Our target is an antibiotic biosynthesis monooxygenase family protein from Nocardiopsis, possibly a single domain of it.

Target sequence: MLTLIITFTVTGDPDAFVEAQSAVIAHASGFPGFGGSQLHRSLTDPNTYVEVVEWADADAHRAAVADPDFRLRLGEMARHVTASSDRFEPIGAH

Starting nanobody, numbered sequentially like the target: DVQLQESGGGLVQAGGSLRLSCAASGSLSSMVLVGWWRQAPGKEREFVARILSSGSIRLADSVKGRFTISIDSAENTLALQMNRLKPEDTAVYYCFAYGYRGYWGQGTQVTVSS

A model of the two together, with the target as the first chain:
Amino acid sequence: MLTLIITFTVTGDPDAFVEAQSAVIAHASGFPGFGGSQLHRSLTDPNTYVEVVEWADADAHRAAVADPDFRLRLGEMARHVTASSDRFEPIGAH
Amino acid sequence: DVQLQESGGGLVQAGGSLRLSCAASGSLSSMVLVGWWRQAPGKEREFVARILSSGSIRLADSVKGRFTISIDSAENTLALQMNRLKPEDTAVYYCFAYGYRGYWGQGTQVTVSS
């Protein structure tokens, strides 16, 4: 299990960001090993969002990001935000 | 998983109206985004209309003034009212919901004859 935690700072219209991010998720949902996404909006800064994304493993994520159509949607989303991210793994058993 | 099922498609003459409906197994009002896309033969799937969790609505320029999107919270359905239909509106119309994943319906055919 690979967890991505991404902090977005919206640089334009937040509604345009959410729409572009939904297009990324639509494409991601078609790839093997995509586990889902939870998008959060900051209660204190209306331009800050956090997304928690699950992938089966790093290979699944790497394969998706290499796809030209997925990269196109990522690039379109990136026009609306600055972003920072890191990769995590669960430290508890399920 | 959320399951989506569209209905209300069919054959209609130009200038006519249709109302599409999308029934969902999960709460539509709790989704990040819900909406309608369409795909004409030989074309890529294109945006028609969406509602964000904030209630914000956007329609594609090609359908503004003719189409209306809404959620019926009591029935948990997403609707697309299509008025003054044109032959270029002919397509398969898909319901989409972004919850934990992206979910697509099976599509419903809309055919507008001249």

Every structure here is a computer prediction, and every outcome is calculated from the modelled interface rather than measured.

We begin with R50H, S56G and F96L in the nanobody, and predicted binding is much weaker. In the starting design, our reference, R50 forms a salt bridge with target E19, S56 hydrogen-bonds to target D15, and F96 rests on target A26. The swaps remove a charge, a hydroxyl and an aromatic ring, and the variant has no reliable pose.

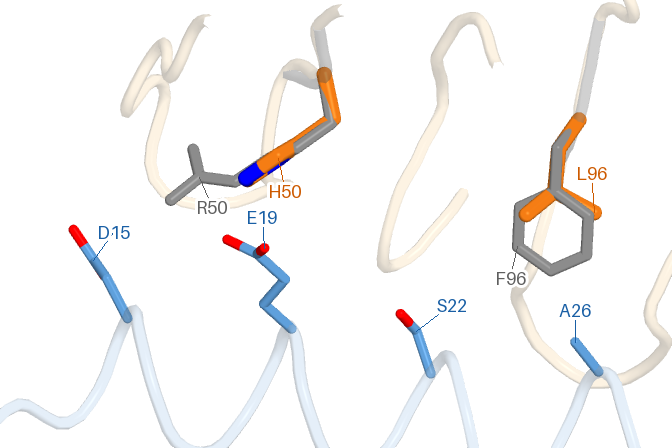
R50H and F96L on the reference pose near target D15, E19, S22 and A26, with old side chains gray, new ones orange and target residues blue. Dashes in these pictures mark polar contacts in a single prediction; the text goes by what most predictions agree on, which may be fewer bonds.

Next come L52D, G99D and R101K, which are predicted to impair binding severely. The reference's L52 lies against target D15 and V18, so aspartate there may be repelled. R101 hydrogen-bonds to the backbone of target S29 and F34, which lysine may not reproduce. With no dependable placement, these remain inferences.

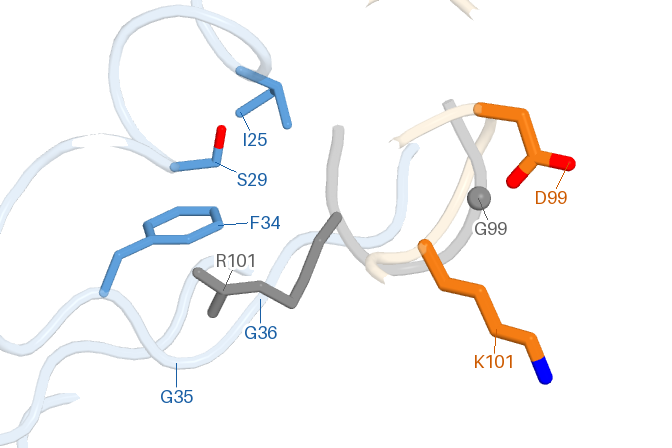
R101K and G99D beside target I25, S29, F34, G35 and G36.

With S56G, Y98F and Y100Q, predicted binding is sharply reduced. In the reference's CDR3, Y98 hydrogen-bonds to target Q21 and S37, while Y100 lies along target G35 to S37. Phenylalanine has no hydroxyl to offer, and neither does glycine at 56. The model cannot place this variant with confidence.

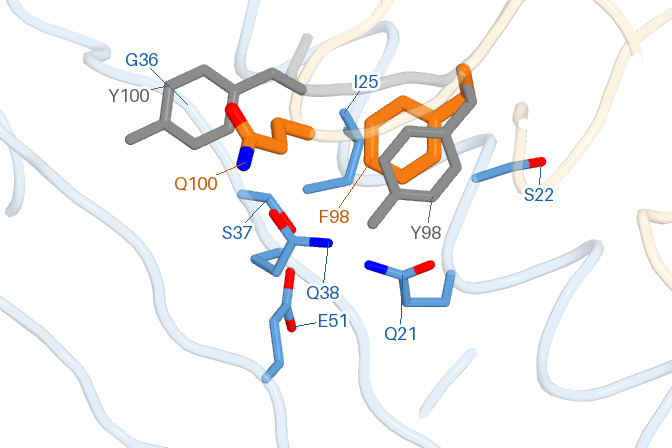
Y98F and Y100Q on the reference pose near target Q21, S22, I25 and S37.

Combining L52D, F96L and Y100M is expected to hurt badly. It sets an acid near target D15 and removes the rings that cover target A26 and the G35 to S37 strand. No trustworthy complex emerges, and we cannot single out a culprit.

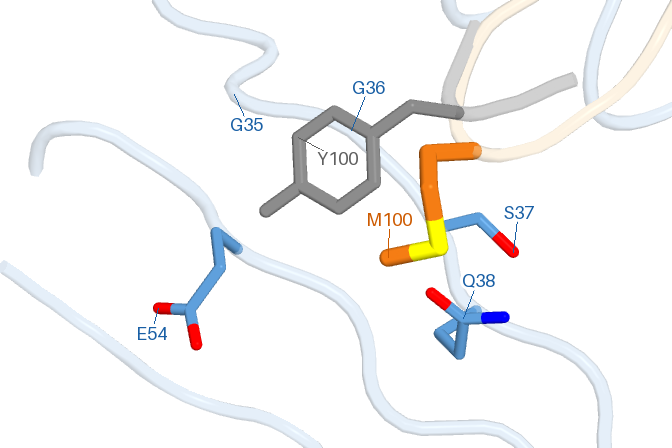
Y100M on the reference pose near target G35 to Q38 and E54.

For R50H, Y98S and Y100L, predicted binding is weaker. H50 still touches target E19, and R58 now packs there too, but position 50 loses its salt bridge. The short S98 bonds to target S22, giving up tyrosine's contacts with Q21, I25 and S37. L100 leans on target Q38 and keeps the backbone hydrogen bond to S37, so that bond does not require tyrosine.

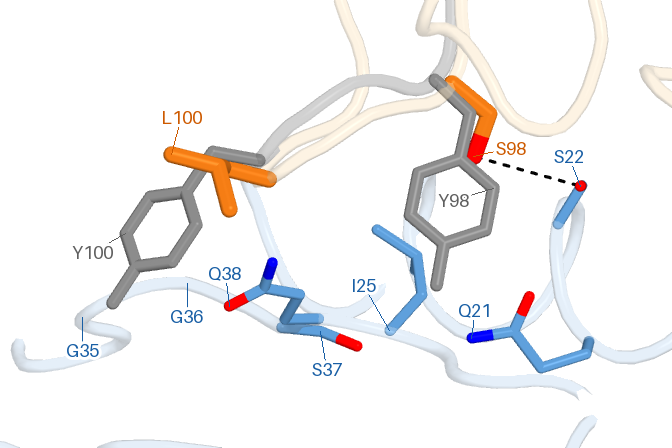
Y100L and Y98S with target Q21, S22, I25 and G35 to Q38.

R50H, Y98G and Y100N together are predicted to impair binding greatly, and the pose becomes uncertain. Glycine leaves no side chain to meet target Q21, S22 and I25, and may loosen CDR3. Histidine, usually neutral, is again an unlikely substitute for arginine opposite target E19.

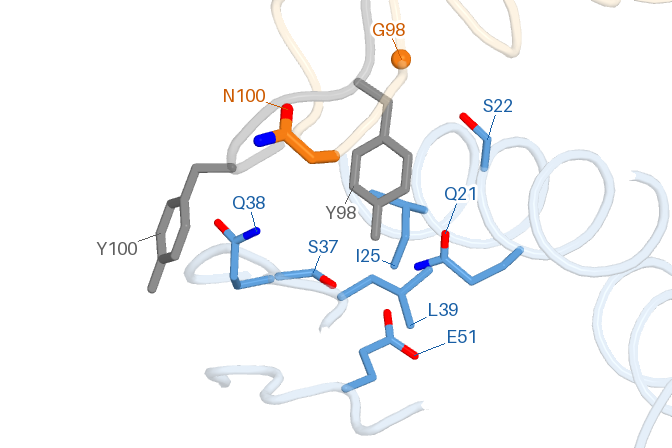
Y98G and Y100N near target Q21, S22, I25, S37 and Q38.

Now take R50K, R58F and G99R: predicted binding is far weaker. Both CDR2 arginines of the reference form salt bridges with target E19. Lysine keeps the charge in a different shape, phenylalanine discards it, and arginine at 99 adds bulk near target S37. Without a credible pose, we cannot separate these effects.

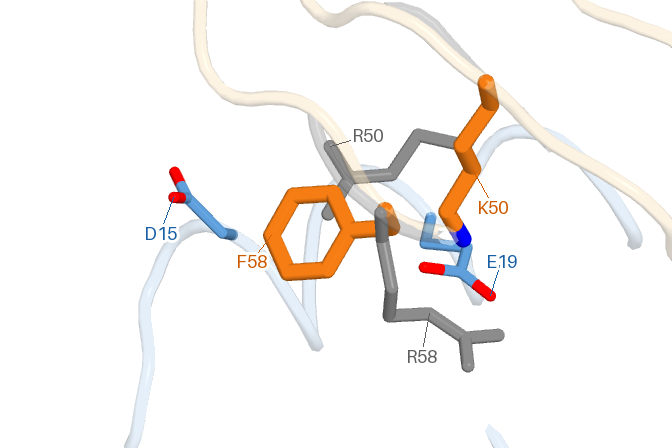
R50K and R58F on the reference pose near target D15 and E19.

The swaps R50K, L52F and Y98P are expected to hurt substantially, and the binding mode is unresolved. Proline cannot make tyrosine's side-chain hydrogen bonds to target Q21 and S37, and it constrains the loop. Phenylalanine may also crowd target D15 and V18.

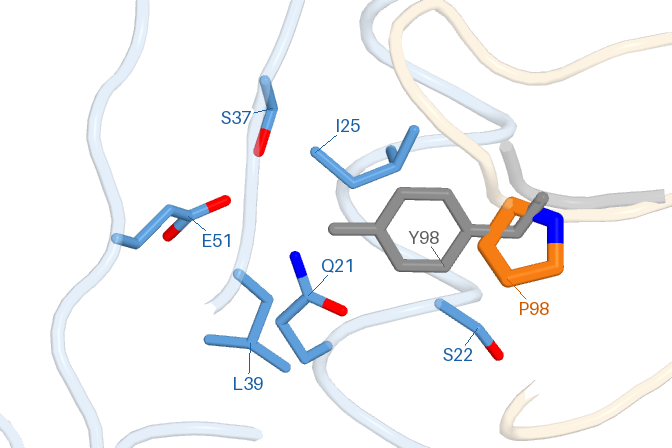
Y98P among target Q21, S22, I25, S37, L39 and E51.

With S56N alone, predicted binding is reduced. Serine's hydrogen bond to target D15 disappears, and asparagine only grazes that residue. The nanobody's L52 also loses target V18, although its W104 gains contact with target A26. Being polar is apparently not enough here; the short hydroxyl seems to fit better.

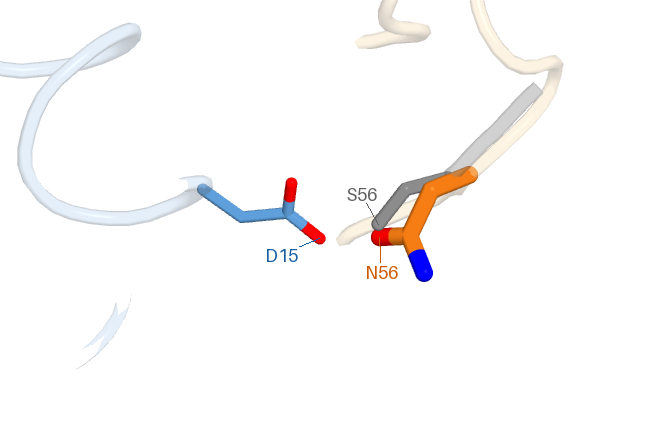
S56N beside target D15.

Another single swap, F96K, is predicted to impair binding heavily. Phenylalanine covers the small, nonpolar target A26. Lysine offers a flexible, charged chain instead of a flat face, which probably suits this patch of helix poorly, and no reliable pose remains.

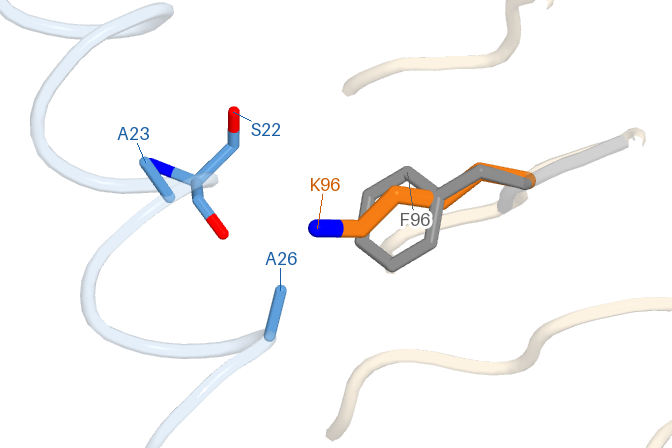
F96K on the reference pose near target S22, A23 and A26.

With S29D, V32I and Y98N in the nanobody, predicted binding is improved. In CDR1, valine only brushed target V18 and L39, while the larger I32 settles against L39. N98 gives up the hydrogen bond to target S37 but keeps the one to Q21, adds one to S22, and still touches I25. The nanobody's position 29 makes no lasting contact either way, and L52 loses target V18. The packing and the amide's bonds may both contribute, but no swap is isolated. This variant becomes the reference.

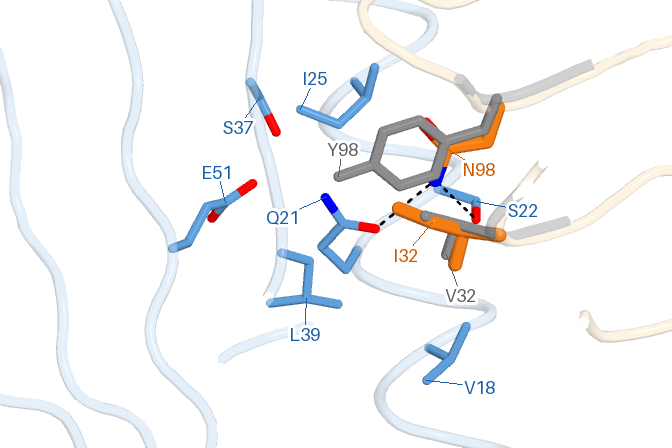
Y98N and V32I with target V18, Q21, S22, I25, S37 and L39.

On this background, R58L makes predicted binding much weaker. Arginine packed against target E19 and paired with its charge; leucine hardly reaches it. Elsewhere, L33 loses target E19, S56 its bond to target D15, and R101 its bond to the target S29 backbone. That suggests the salt bridge helps seat the whole nanobody.

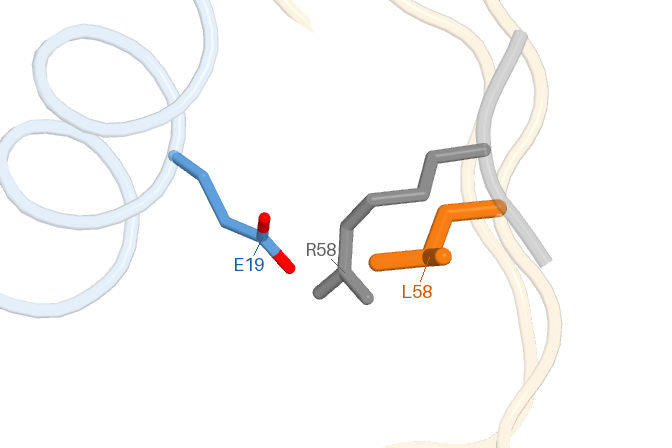
R58L beside target E19.

F96I is expected to hurt considerably, with no convincing pose. Isoleucine is hydrophobic, but branched and smaller than the phenylalanine resting on target A26. Together with the lysine result, this suggests the ring's shape and reach matter.

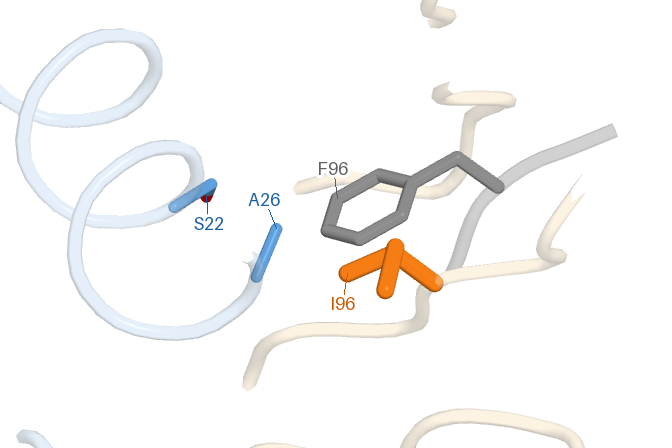
F96I near target S22 and A26.

When we make R50N, L52N and G99F, predicted binding is greatly reduced. Asparagine cannot keep the salt bridge from position 50 to target E19, position 52 turns polar where leucine touched target D15, and a ring replaces glycine near target S37. The new contacts cannot be reliably modelled.

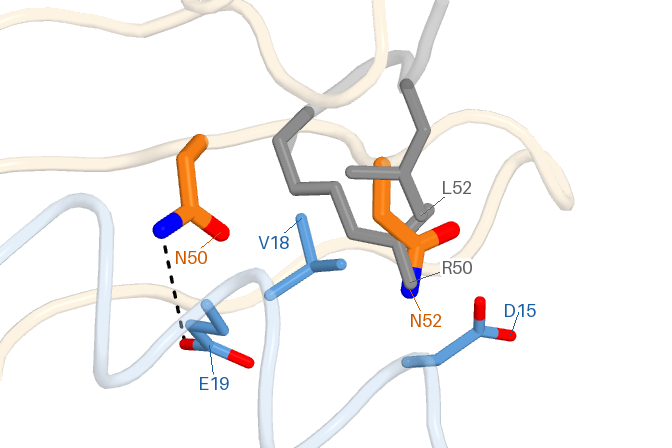
R50N and L52N near target D15, V18 and E19.

L33I, G99S and G102A are predicted to impair binding markedly, leaving the placement in doubt. The reference's L33 packs against target E19, and G102 hydrogen-bonds through its backbone to target S29. The swaps are chemically mild, but CDR3 may need backbone angles that glycine adopts most easily.

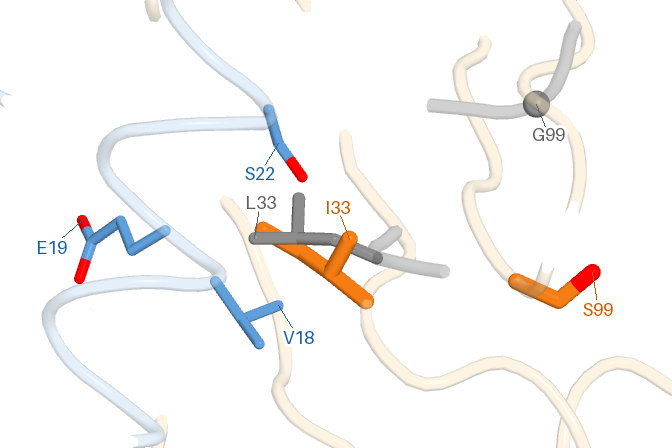
L33I and G99S, with target V18, E19 and S22.

For L52H, G99Q and Y100K, predicted binding is far weaker, with no settled pose. Histidine alters the contact with target D15. Lysine could in principle keep the backbone bond to target S37, though replacing the neighboring glycine might disturb it.

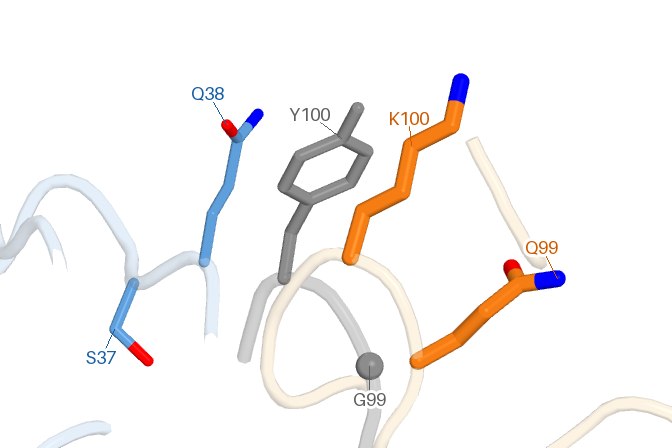
Y100K and G99Q near target S37 and Q38.

The set L33S, Y100D and G102K is expected to hurt a great deal. Serine removes most of the side chain touching target E19, aspartate brings negative charge beside the target strand, and lysine adds bulk where the loop meets target S29. The model finds no dependable arrangement.

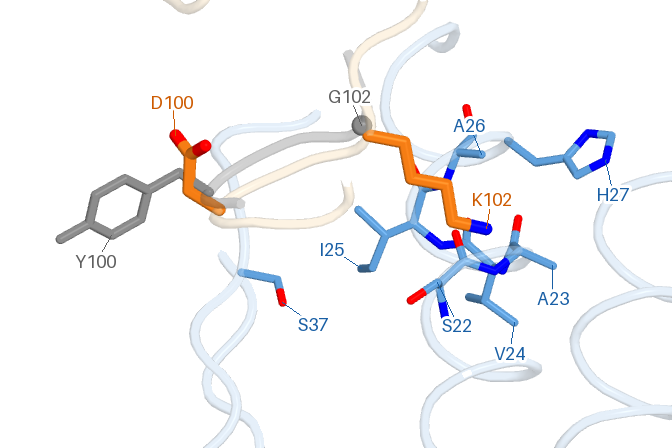
Y100D and G102K on the reference pose near target S22 to H27 and S37.

Y100R by itself is predicted to improve binding. Both tyrosine and arginine make the backbone hydrogen bond to target S37, so the contacts do not explain the gain. Attraction to the nearby target E54 is conceivable, but no salt bridge appears. We carry this swap into the reference.

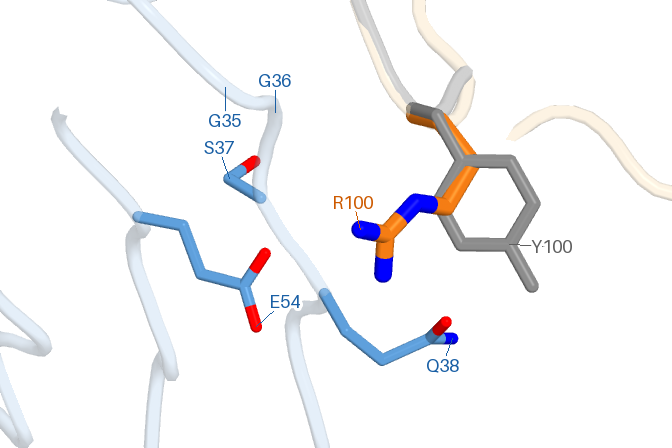
Y100R with target G35 to Q38 and E54.

With R50L, R101Q and G102S, predicted binding is drastically reduced and the pose is unreliable. Leucine cannot form the salt bridge to target E19. Glutamine shortens the side chain that reached the backbone of target S29 and F34, and serine may distort the turn beside it.

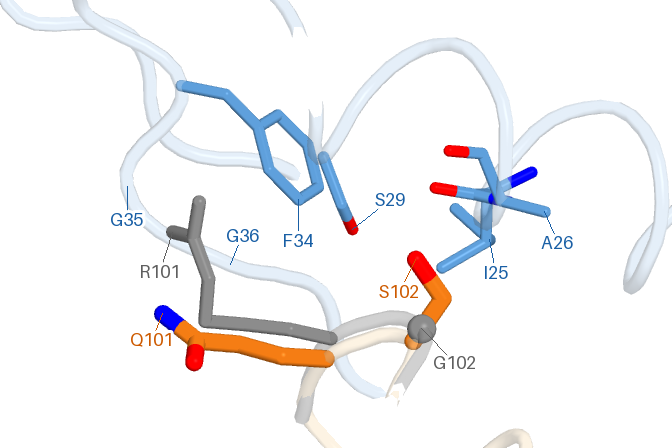
R101Q and G102S on the reference pose near target I25, A26, S29 and F34.

The best design therefore carries S29D, V32I, Y98N and Y100R. Its interface is confidently modelled, and its predicted binding is much stronger than the starting nanobody's.

Final sequence: DVQLQESGGGLVQAGGSLRLSCAASGSLDSMILVGWWRQAPGKEREFVARILSSGSIRLADSVKGRFTISIDSAENTLALQMNRLKPEDTAVYYCFANGRRGYWGQGTQVTVSS

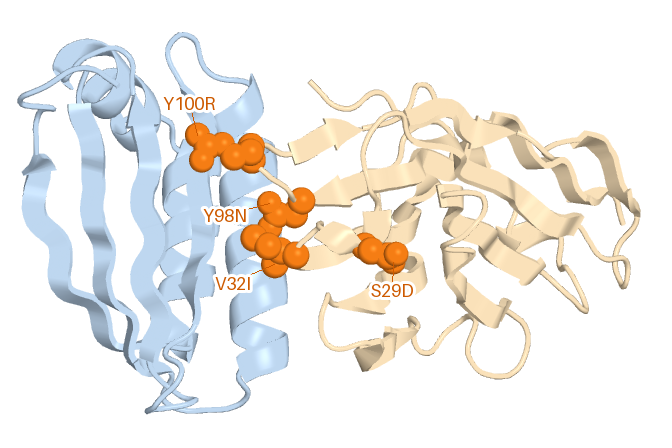
The final complex, with the target pale blue, the nanobody pale orange and the changed side chains as orange spheres.

So what does this target want? At the acidic end of its helix, the predictions favor arginines at nanobody positions 50 and 58 facing target E19, a small hydroxyl at 56 for target D15, and leucines at 33 and 52. Further along, they favor phenylalanine at 96 over target A26. Asparagine at 98, bonding to target Q21 and S22, and isoleucine at 32, against target L39, are favored as part of one combined change.

In the rest of CDR3, they favor arginine at 100 with its backbone paired to target S37, arginine at 101 reaching the backbone of target S29 and F34, and glycines at 99 and 102.

The clearest things to avoid, from single swaps, are losing the arginine at 58, replacing the ring at 96, and enlarging the serine at 56. The case for keeping 33, 50, 52, 99, 101 and 102 is less certain, since they only ever change alongside other residues.